The target is a LuxR-family regulatory protein from Pragia fontium, possibly a single domain of it: MGCITWHSPQNASPPVSFTTSVVNSAMPQLIRPTTSKVFKNGAFDLLEKPVEAKILIDTIHNALALSEHRAQYQQKNQTLRTKFSRLTVREKQILHLVLAGYTNKMTGDKLYLALRTVEIHRHNMMKKMDSDSPVQLAQQLSRYPEFNELFLIP

The starting design is a 94-residue minibinder: DEDEELDENLNDLIINFEEEMKDMSEEEIEDLAEELGEAKEILAGLKRYKKMFKKGMSKGEKKAAKDFISPARKLYIKIIEKRRARKARKAAQQ

Structure prediction before any mutation:
């Protein structure tokens, strides 16, 4: 059951800002030392040190949030890979030039394609990528390093 | 896949030759007479391969069609570059 989706305010320790602020203020020279220490010592330290129990709870919440972020990142990445895999060789060439800012005329000149052909391939590419504009397409692809080669100057 | 790429290349080249030959001046036609004769033969060949593709091609027929793409593309590029050079010369004279 997705307890992460049910991260209600009740899962937070008592006023979260107080607990977090006190810990960070009390140990300025040790940036997050307690997260490493808490993981080493397990549950036994929590019973004897109430301040460290709150640090452990905050550490667990941060780890769950990070895990959810990683899962969403991977899901979006997989969706984009699937769309990209549906492109023909020509459509991938068009995509590269679109991201480089080429007009349809410039694309036809570079690829030795009639303007009408460029328009057709670009339309089909944008449809397969499910994108409304070159800017939106660039934003989607730039989030994932595996597509970085598409942004290199042709 | 290889079949999709072949179909795409045949379609692109057919459109390339048709669109390029569509609006040539009499001067360009005369200047490119030899190339245009070759282009008509190549266009006819491309259209024959496209018809064969629609009917289904054997592996040997697919190889023949793929081998036809490179010289067809080379002729198209030759025509384009000659036309671009002509346009550049006329623009420089103005």
């Amino acid at each position: 059951m997705g307890c992460i989706t049910w991260h209600s305010p009740q899962n937070a320790s008592p006023p979260v800002s107080f607990t977090t602020s006190v810990v960070n203020s009390a140990m300025p020279q040790l940036i997050r030392p307690t997260t490493s220490k808490v993981f080493k010592n397990g549950a036994f330290d929590l019973l004897e040190k109430p301040v460290e129990a709150k640090i452990l709870i905050d550490t667990i919440h941060n780890a769950l949030a990070l895990s959810e972020h990683r899962a969403q990142y991977q899901q979006k990445n997989q969706t984009l890979r699937t769309k990209f895999s549906r492109l023909t060789v020509r459509e991938k060439q068009i995509l590269h030039l679109v991201l480089a800012g080429y007009t349809n005329k410039m694309t036809g000149d570079k690829l030795y394609l009639a303007l009408r052909t460029v328009e057709i391939h670009r339309h089909n590419m944008m449809k397969k990528m499910d994108s409304d504009s070159p800017v939106q397409l660039a934003q989607q692809l730039s989030r994932y390093p595996e597509f970085n080669e598409l942004f290199l100057i042709p | 896949d290889e079949d999709e790429e072949l179909d795409e290349n045949l379609n692109d080249l057919i459109i390339n030759f048709e669109e390029e030959m569509k609006d040539m001046s009499e001067e360009e036609i005369e200047d490119l007479a030899e190339e245009l004769g070759e282009a008509k033969e190549i266009l006819a060949g491309l259209k024959r391969y496209k018809k064969m593709f629609k009917k289904g091609m054997s592996k040997g027929e697919k190889k023949a069609a793929k081998d036809f793409i490179s010289p067809a593309r080379k002729l198209y590029i030759k025509i384009i570059e000659k036309r671009r050079a002509r346009k550049a010369r006329k623009a420089a004279q103005q």

The target site combines helical residues, including R90, E91, D109, R116, T117, H121 and K128, with the loop residues T88, Y112, L113 and A114. The binder's first helix runs from target T88 past R90 to R116, while its third helix lies against target Y112. All structures here are computed, and every statement about binding rests on a prediction rather than a measurement.

Mutations always refer to the binder. Each trial is compared with the current lead, initially the starting design.

## Trial 1

What does R73F+E81A do in the third helix? Predicted affinity falls sharply, and no reliable pose emerges. R73 sits near target R90, an unfavorable pairing of positive charges, while E81 hydrogen-bonds to target Y112. Alanine cannot make that bond, which may outweigh any relief from removing the arginine, although the two effects are not separated.

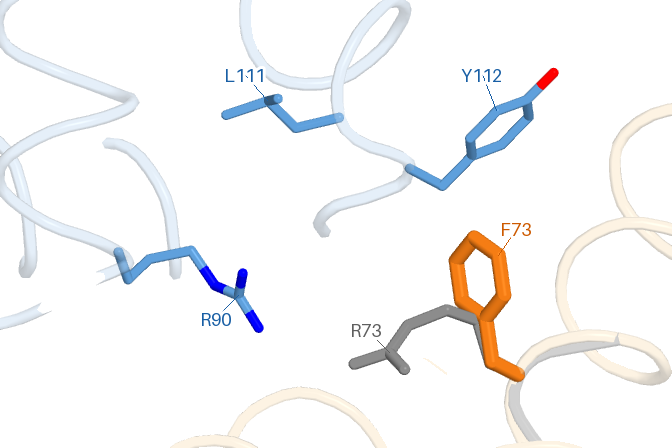
R73F laid onto the earlier pose near target R90, L111 and Y112, with the old side chain gray, the new one orange and target residues blue. Dashes in these pictures mark polar contacts in a single prediction; a bond that most other predictions lack is treated as absent in the text.

## Trial 2

How does E8Q+D31E fare? The modelled interface improves, and this becomes the current lead. In the first helix, E8 places a negative charge near target E91. Neutral Q8 hydrogen-bonds to E91 instead, keeping the bond to T88 and the packing against T88 and H121, though not the contacts with R90.

Elsewhere, binder E4 gains a salt bridge to target K128 but approaches E91, and binder R84 loses its salt bridge to target D109. Position 31, in the second helix, has no lasting target contact, so replacing repulsion with a hydrogen bond at position 8 is the likelier explanation.

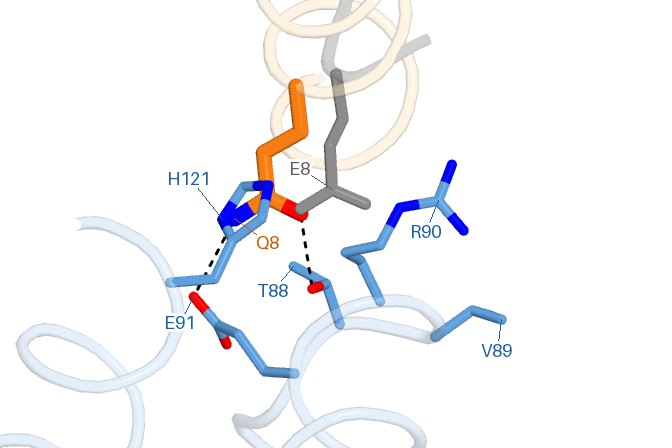
E8Q among target T88, V89, R90, E91 and H121.

## Trial 3

What follows from D12H+E18L in the first helix? The variant is expected to be a much weaker binder and cannot be placed with confidence. D12 forms a salt bridge with target R90, hydrogen-bonds to H121 and rests against L113 and T117. Histidine is bulkier and lacks the negative charge. Since E18 makes no steady contact, suspicion falls mainly on position 12.

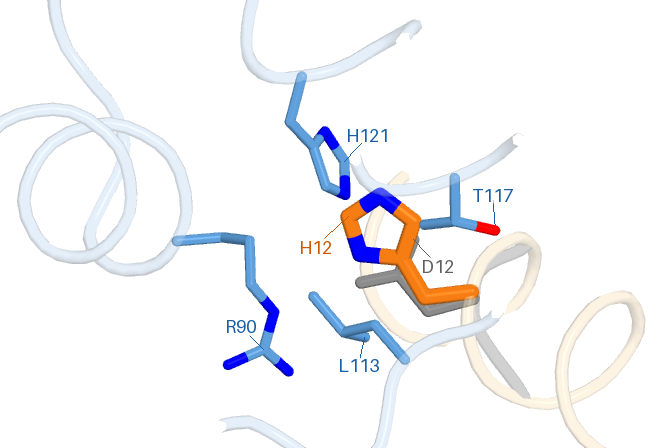
D12H superimposed on the earlier pose, with target R90, L113, T117 and H121.

## Trial 4

Where does D67K+R73W take the third helix? Predicted affinity rises, and both mutations are carried forward. Position 67 stays clear of the target. W73 only grazes target R90, Y112 and L113, so any benefit probably owes more to removing the positive charge beside R90 than to new packing. An aromatic residue is evidently acceptable here, which points toward E81A as the problem in trial 1.

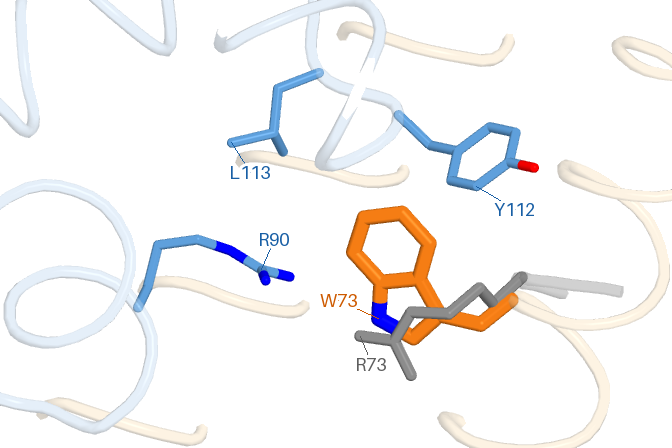
R73W beside target R90, Y112 and L113.

## Trial 5

What is the effect of N16V+E81K? The modelled interface deteriorates badly, leaving no dependable pose. N16, in the first helix, hydrogen-bonds to the target backbone at Y112 and A114, which a valine side chain cannot do. E81K reverses the charge of a residue that bonds to and leans on target Y112. Either change could be responsible.

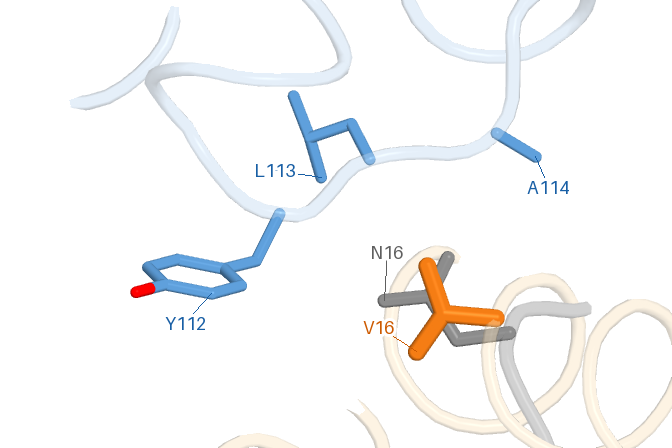
N16V laid onto the earlier pose at target Y112, L113 and A114.

## Trial 6

What happens with E5Y+D12L in the first helix? Predicted affinity falls steeply, and the binder finds no convincing placement. Leucine is roughly the shape of aspartate, but offers target R90 no charge and H121 no hydrogen bond. Tyrosine, meanwhile, replaces a glutamate that touches target T88 and V89 and bonds to the V89 backbone. Both mutations remove polar partners, and their costs cannot be told apart.

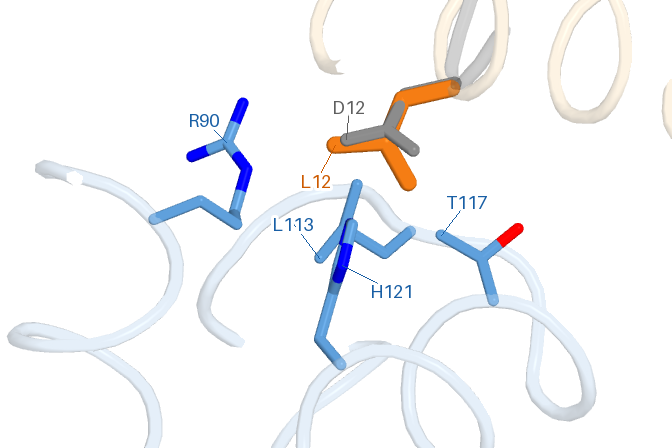
D12L overlaid on the earlier pose among target R90, L113, T117 and H121.

## Trial 7

How does D1S+N9D+E81D compare? It is expected to be a stronger binder and becomes the current lead. N9, by now only brushing target R90, gives way to an aspartate that forms a salt bridge with it. The shorter D81 keeps both the hydrogen bond and the packing with target Y112, and position 1, at the tip of the chain, has no steady contact. The salt bridge is the visible gain, but no mutation is tested alone.

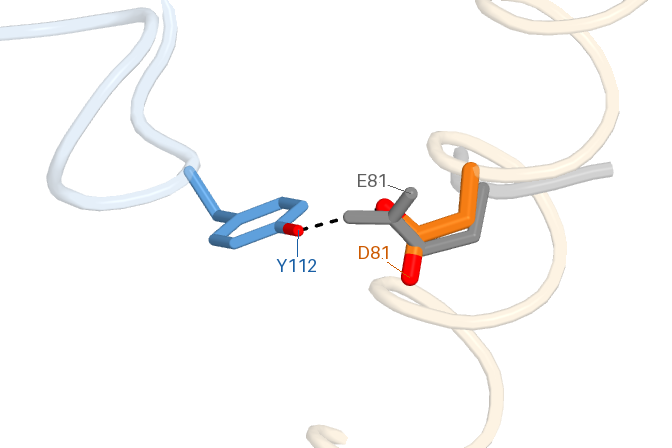
E81D next to target Y112.

## Trial 8

What comes of D12T+D81F? The modelled interface deteriorates severely, with no trustworthy pose. Threonine is polar but cannot replace the salt bridge to target R90. Phenylalanine could in principle stack on target Y112, yet gives up the hydrogen bond to it. An acidic group disappears from each contacting helix, and both losses may matter.

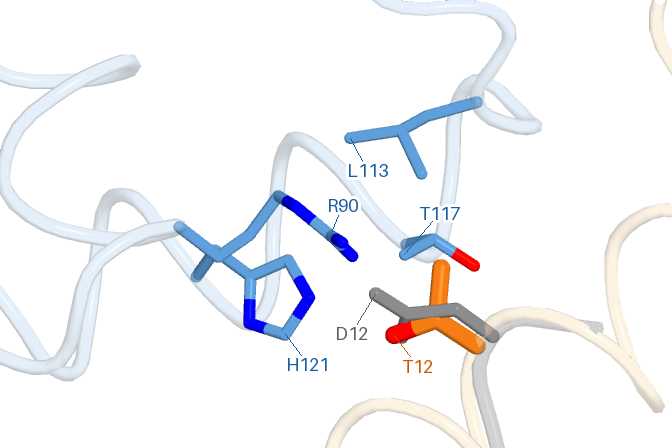
D12T laid onto the earlier pose, facing target R90, L113, T117 and H121.

## Trial 9

How does the design respond to E4D+N16Q+R84H? Predicted affinity falls a long way, and the pose becomes uncertain. The first two mutations keep their chemistry but change reach: D4 may fall short of target K128, and Q16 may overshoot the backbone at Y112 and A114. Histidine also shortens position 84, in the third helix, where arginine bonds to the target's D109 backbone and lies against Y112. Any of these could contribute.

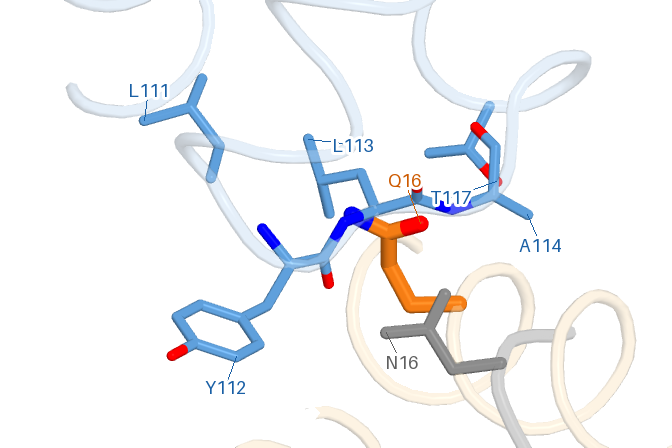
N16Q superimposed on the earlier pose near target L111, Y112, L113, A114 and T117.

## Trial 10

What does E2D+D12E+D81L produce? The variant is expected to be a far weaker binder. Position 2 has no steady contact, and E12 retains the salt bridge to target R90 and the hydrogen bond to H121. However, L81 scarcely reaches target Y112 and cannot bond to it, while binder E4 loses its hold on target T88 and K128. The longer E12 may shift the first helix, but the loss at position 81 is an equally plausible cause.

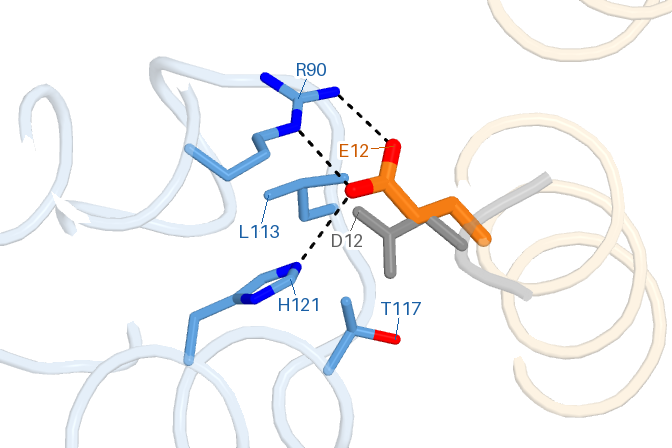
D12E with target R90, L113, T117 and H121.

## Trial 11

What if the first helix carries E4D+I15V? The modelled interface deteriorates greatly. D4 makes no steady contact, losing the packing on target T88 and the salt bridge to K128. V15 only skims target R116, where isoleucine packs against it. Binder E5 and Q8 also lose packing on T88, and a regained bridge from binder R84 to target D109 does not compensate. Each side chain is just one carbon shorter, suggesting that reach matters at one or both positions.

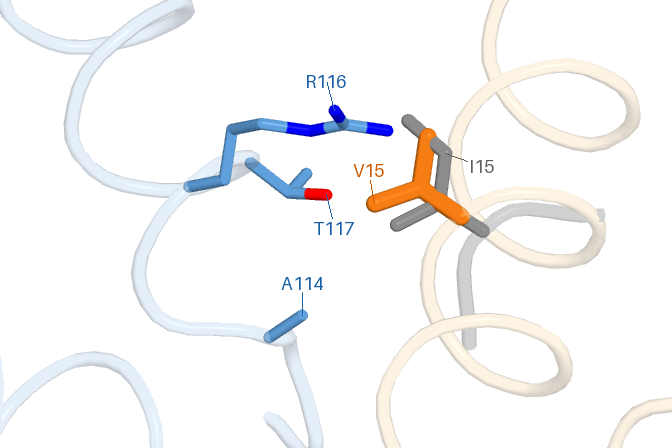
I15V near target A114, R116 and T117.

## Trial 12

How does D12E+I15H+I77F turn out? Predicted affinity falls heavily, and no pose can be trusted. The acid facing target R90 grows longer, while rings replace the isoleucines resting on target R116 and Y112. Crowding is a reasonable guess, but without a reliable structure it cannot be assigned to any one position.

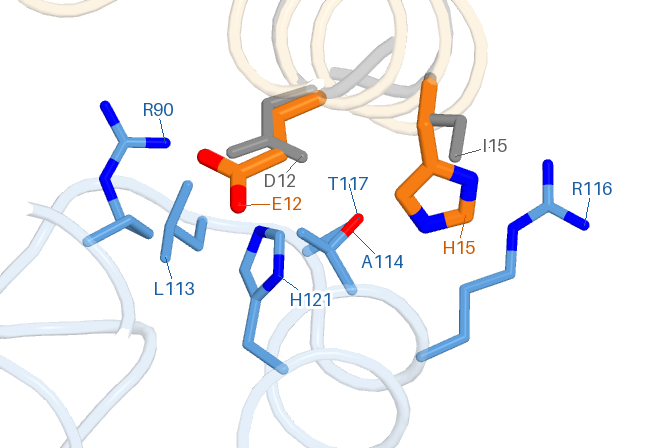
D12E and I15H laid onto the earlier pose, with target R90, L113, A114, R116, T117 and H121.

## Trial 13

What is the result of Q8W+E19W+R84F? This design is expected to be a much weaker binder, with no well-defined placement. Aromatic rings replace Q8, which bonds to target T88 and E91; E19, which forms a salt bridge with target R116; and R84, which bonds to the target's D109 backbone. Bulk seems a poor substitute for this set of polar interactions.

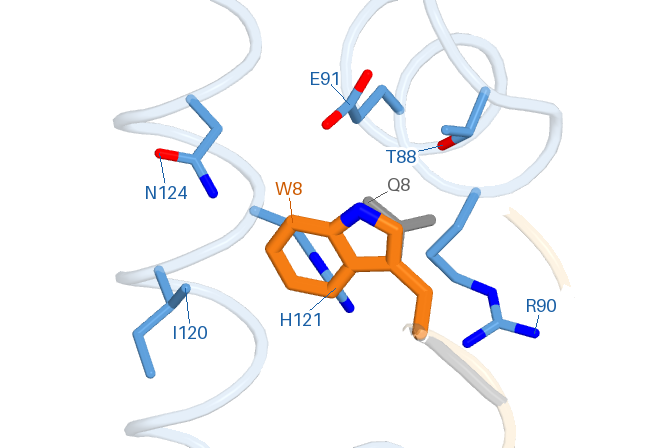
Q8W overlaid on the earlier pose among target T88, R90, E91, I120, H121 and N124.

## Trial 14

What does E5M+I77A bring? The modelled interface deteriorates by a wide margin. M5 loses the glutamate's contacts with target T88 and V89, including the backbone hydrogen bond. Binder E4 also loses its bridge to target K128, and binder Q8 its bond to target E91. A77 still touches target Y112, though with less surface to offer. The pattern suggests that the start of the first helix loosens, despite extra packing by binder N16.

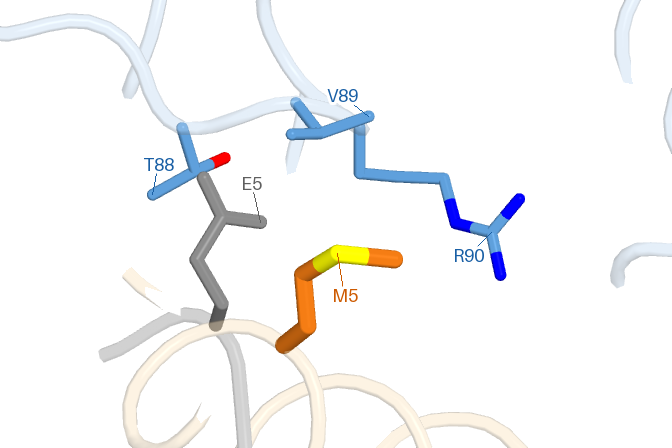
E5M beside target T88, V89 and R90.

## Trial 15

How does D9S+Y76N perform? Predicted affinity is about unchanged, and the current lead stays. S9 gives up the salt bridge to target R90, and N76, in the third helix, no longer contacts target Y112. The contacts do not explain why this costs so little. Both interactions may be dispensable, which cautions against crediting N9D alone for trial 7.

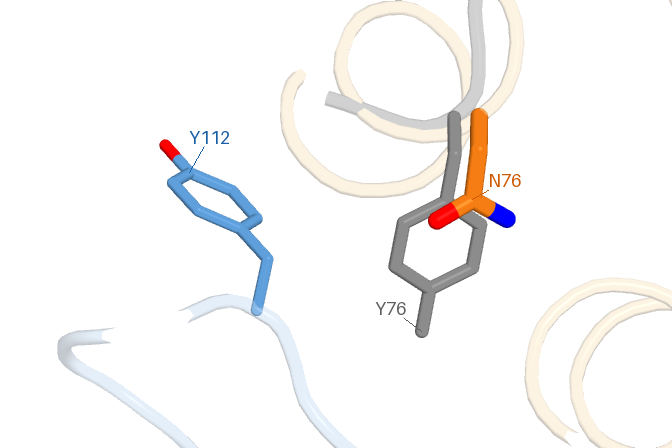
Y76N with target Y112.

## The resulting design

The best design overall comes from trial 7 and carries D1S+E8Q+N9D+D31E+D67K+R73W+E81D. It is expected to be a far stronger binder than the starting design, and its interface is predicted with confidence.

Its sequence is: SEDEELDQDLNDLIINFEEEMKDMSEEEIEELAEELGEAKEILAGLKRYKKMFKKGMSKGEKKAAKKFISPAWKLYIKIIDKRRARKARKAAQQ

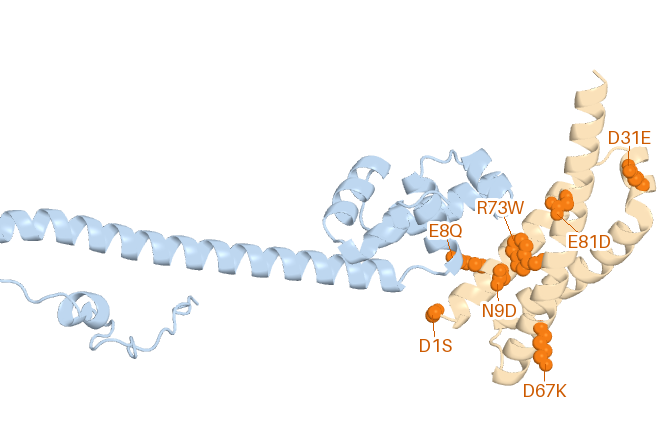
The whole final complex, with the target pale blue, the binder pale orange and side chains that differ from the start as orange spheres.

## What this target wants

Along the binder's first helix, the predictions favor polar side chains of the right length. Aspartate at position 12 meets target R90 and H121, and every variant replacing it fares much worse, even with glutamate. Neutral glutamine at 8 suits target T88 and E91. Glutamates at 4, 5 and 19 reach target K128, the V89 backbone and R116, respectively. Isoleucine at 15 packs against target R116, and asparagine at 16 engages the backbone of the Y112–A114 loop.

In the third helix, the predictions favor surrounding target Y112 with isoleucines at 77 and 80, an acidic hydrogen-bond partner at 81, and arginine at 84, which also reaches the target's D109 backbone. Binder positions 9 and 76 appear more forgiving.

The predictions argue against a positive charge at 73 beside target R90, a negative charge at 8 beside target E91, shortening positions 4 and 15 together, and trading polar contacts for hydrophobic bulk. Because every trial combines mutations, these preferences for individual positions remain inferences.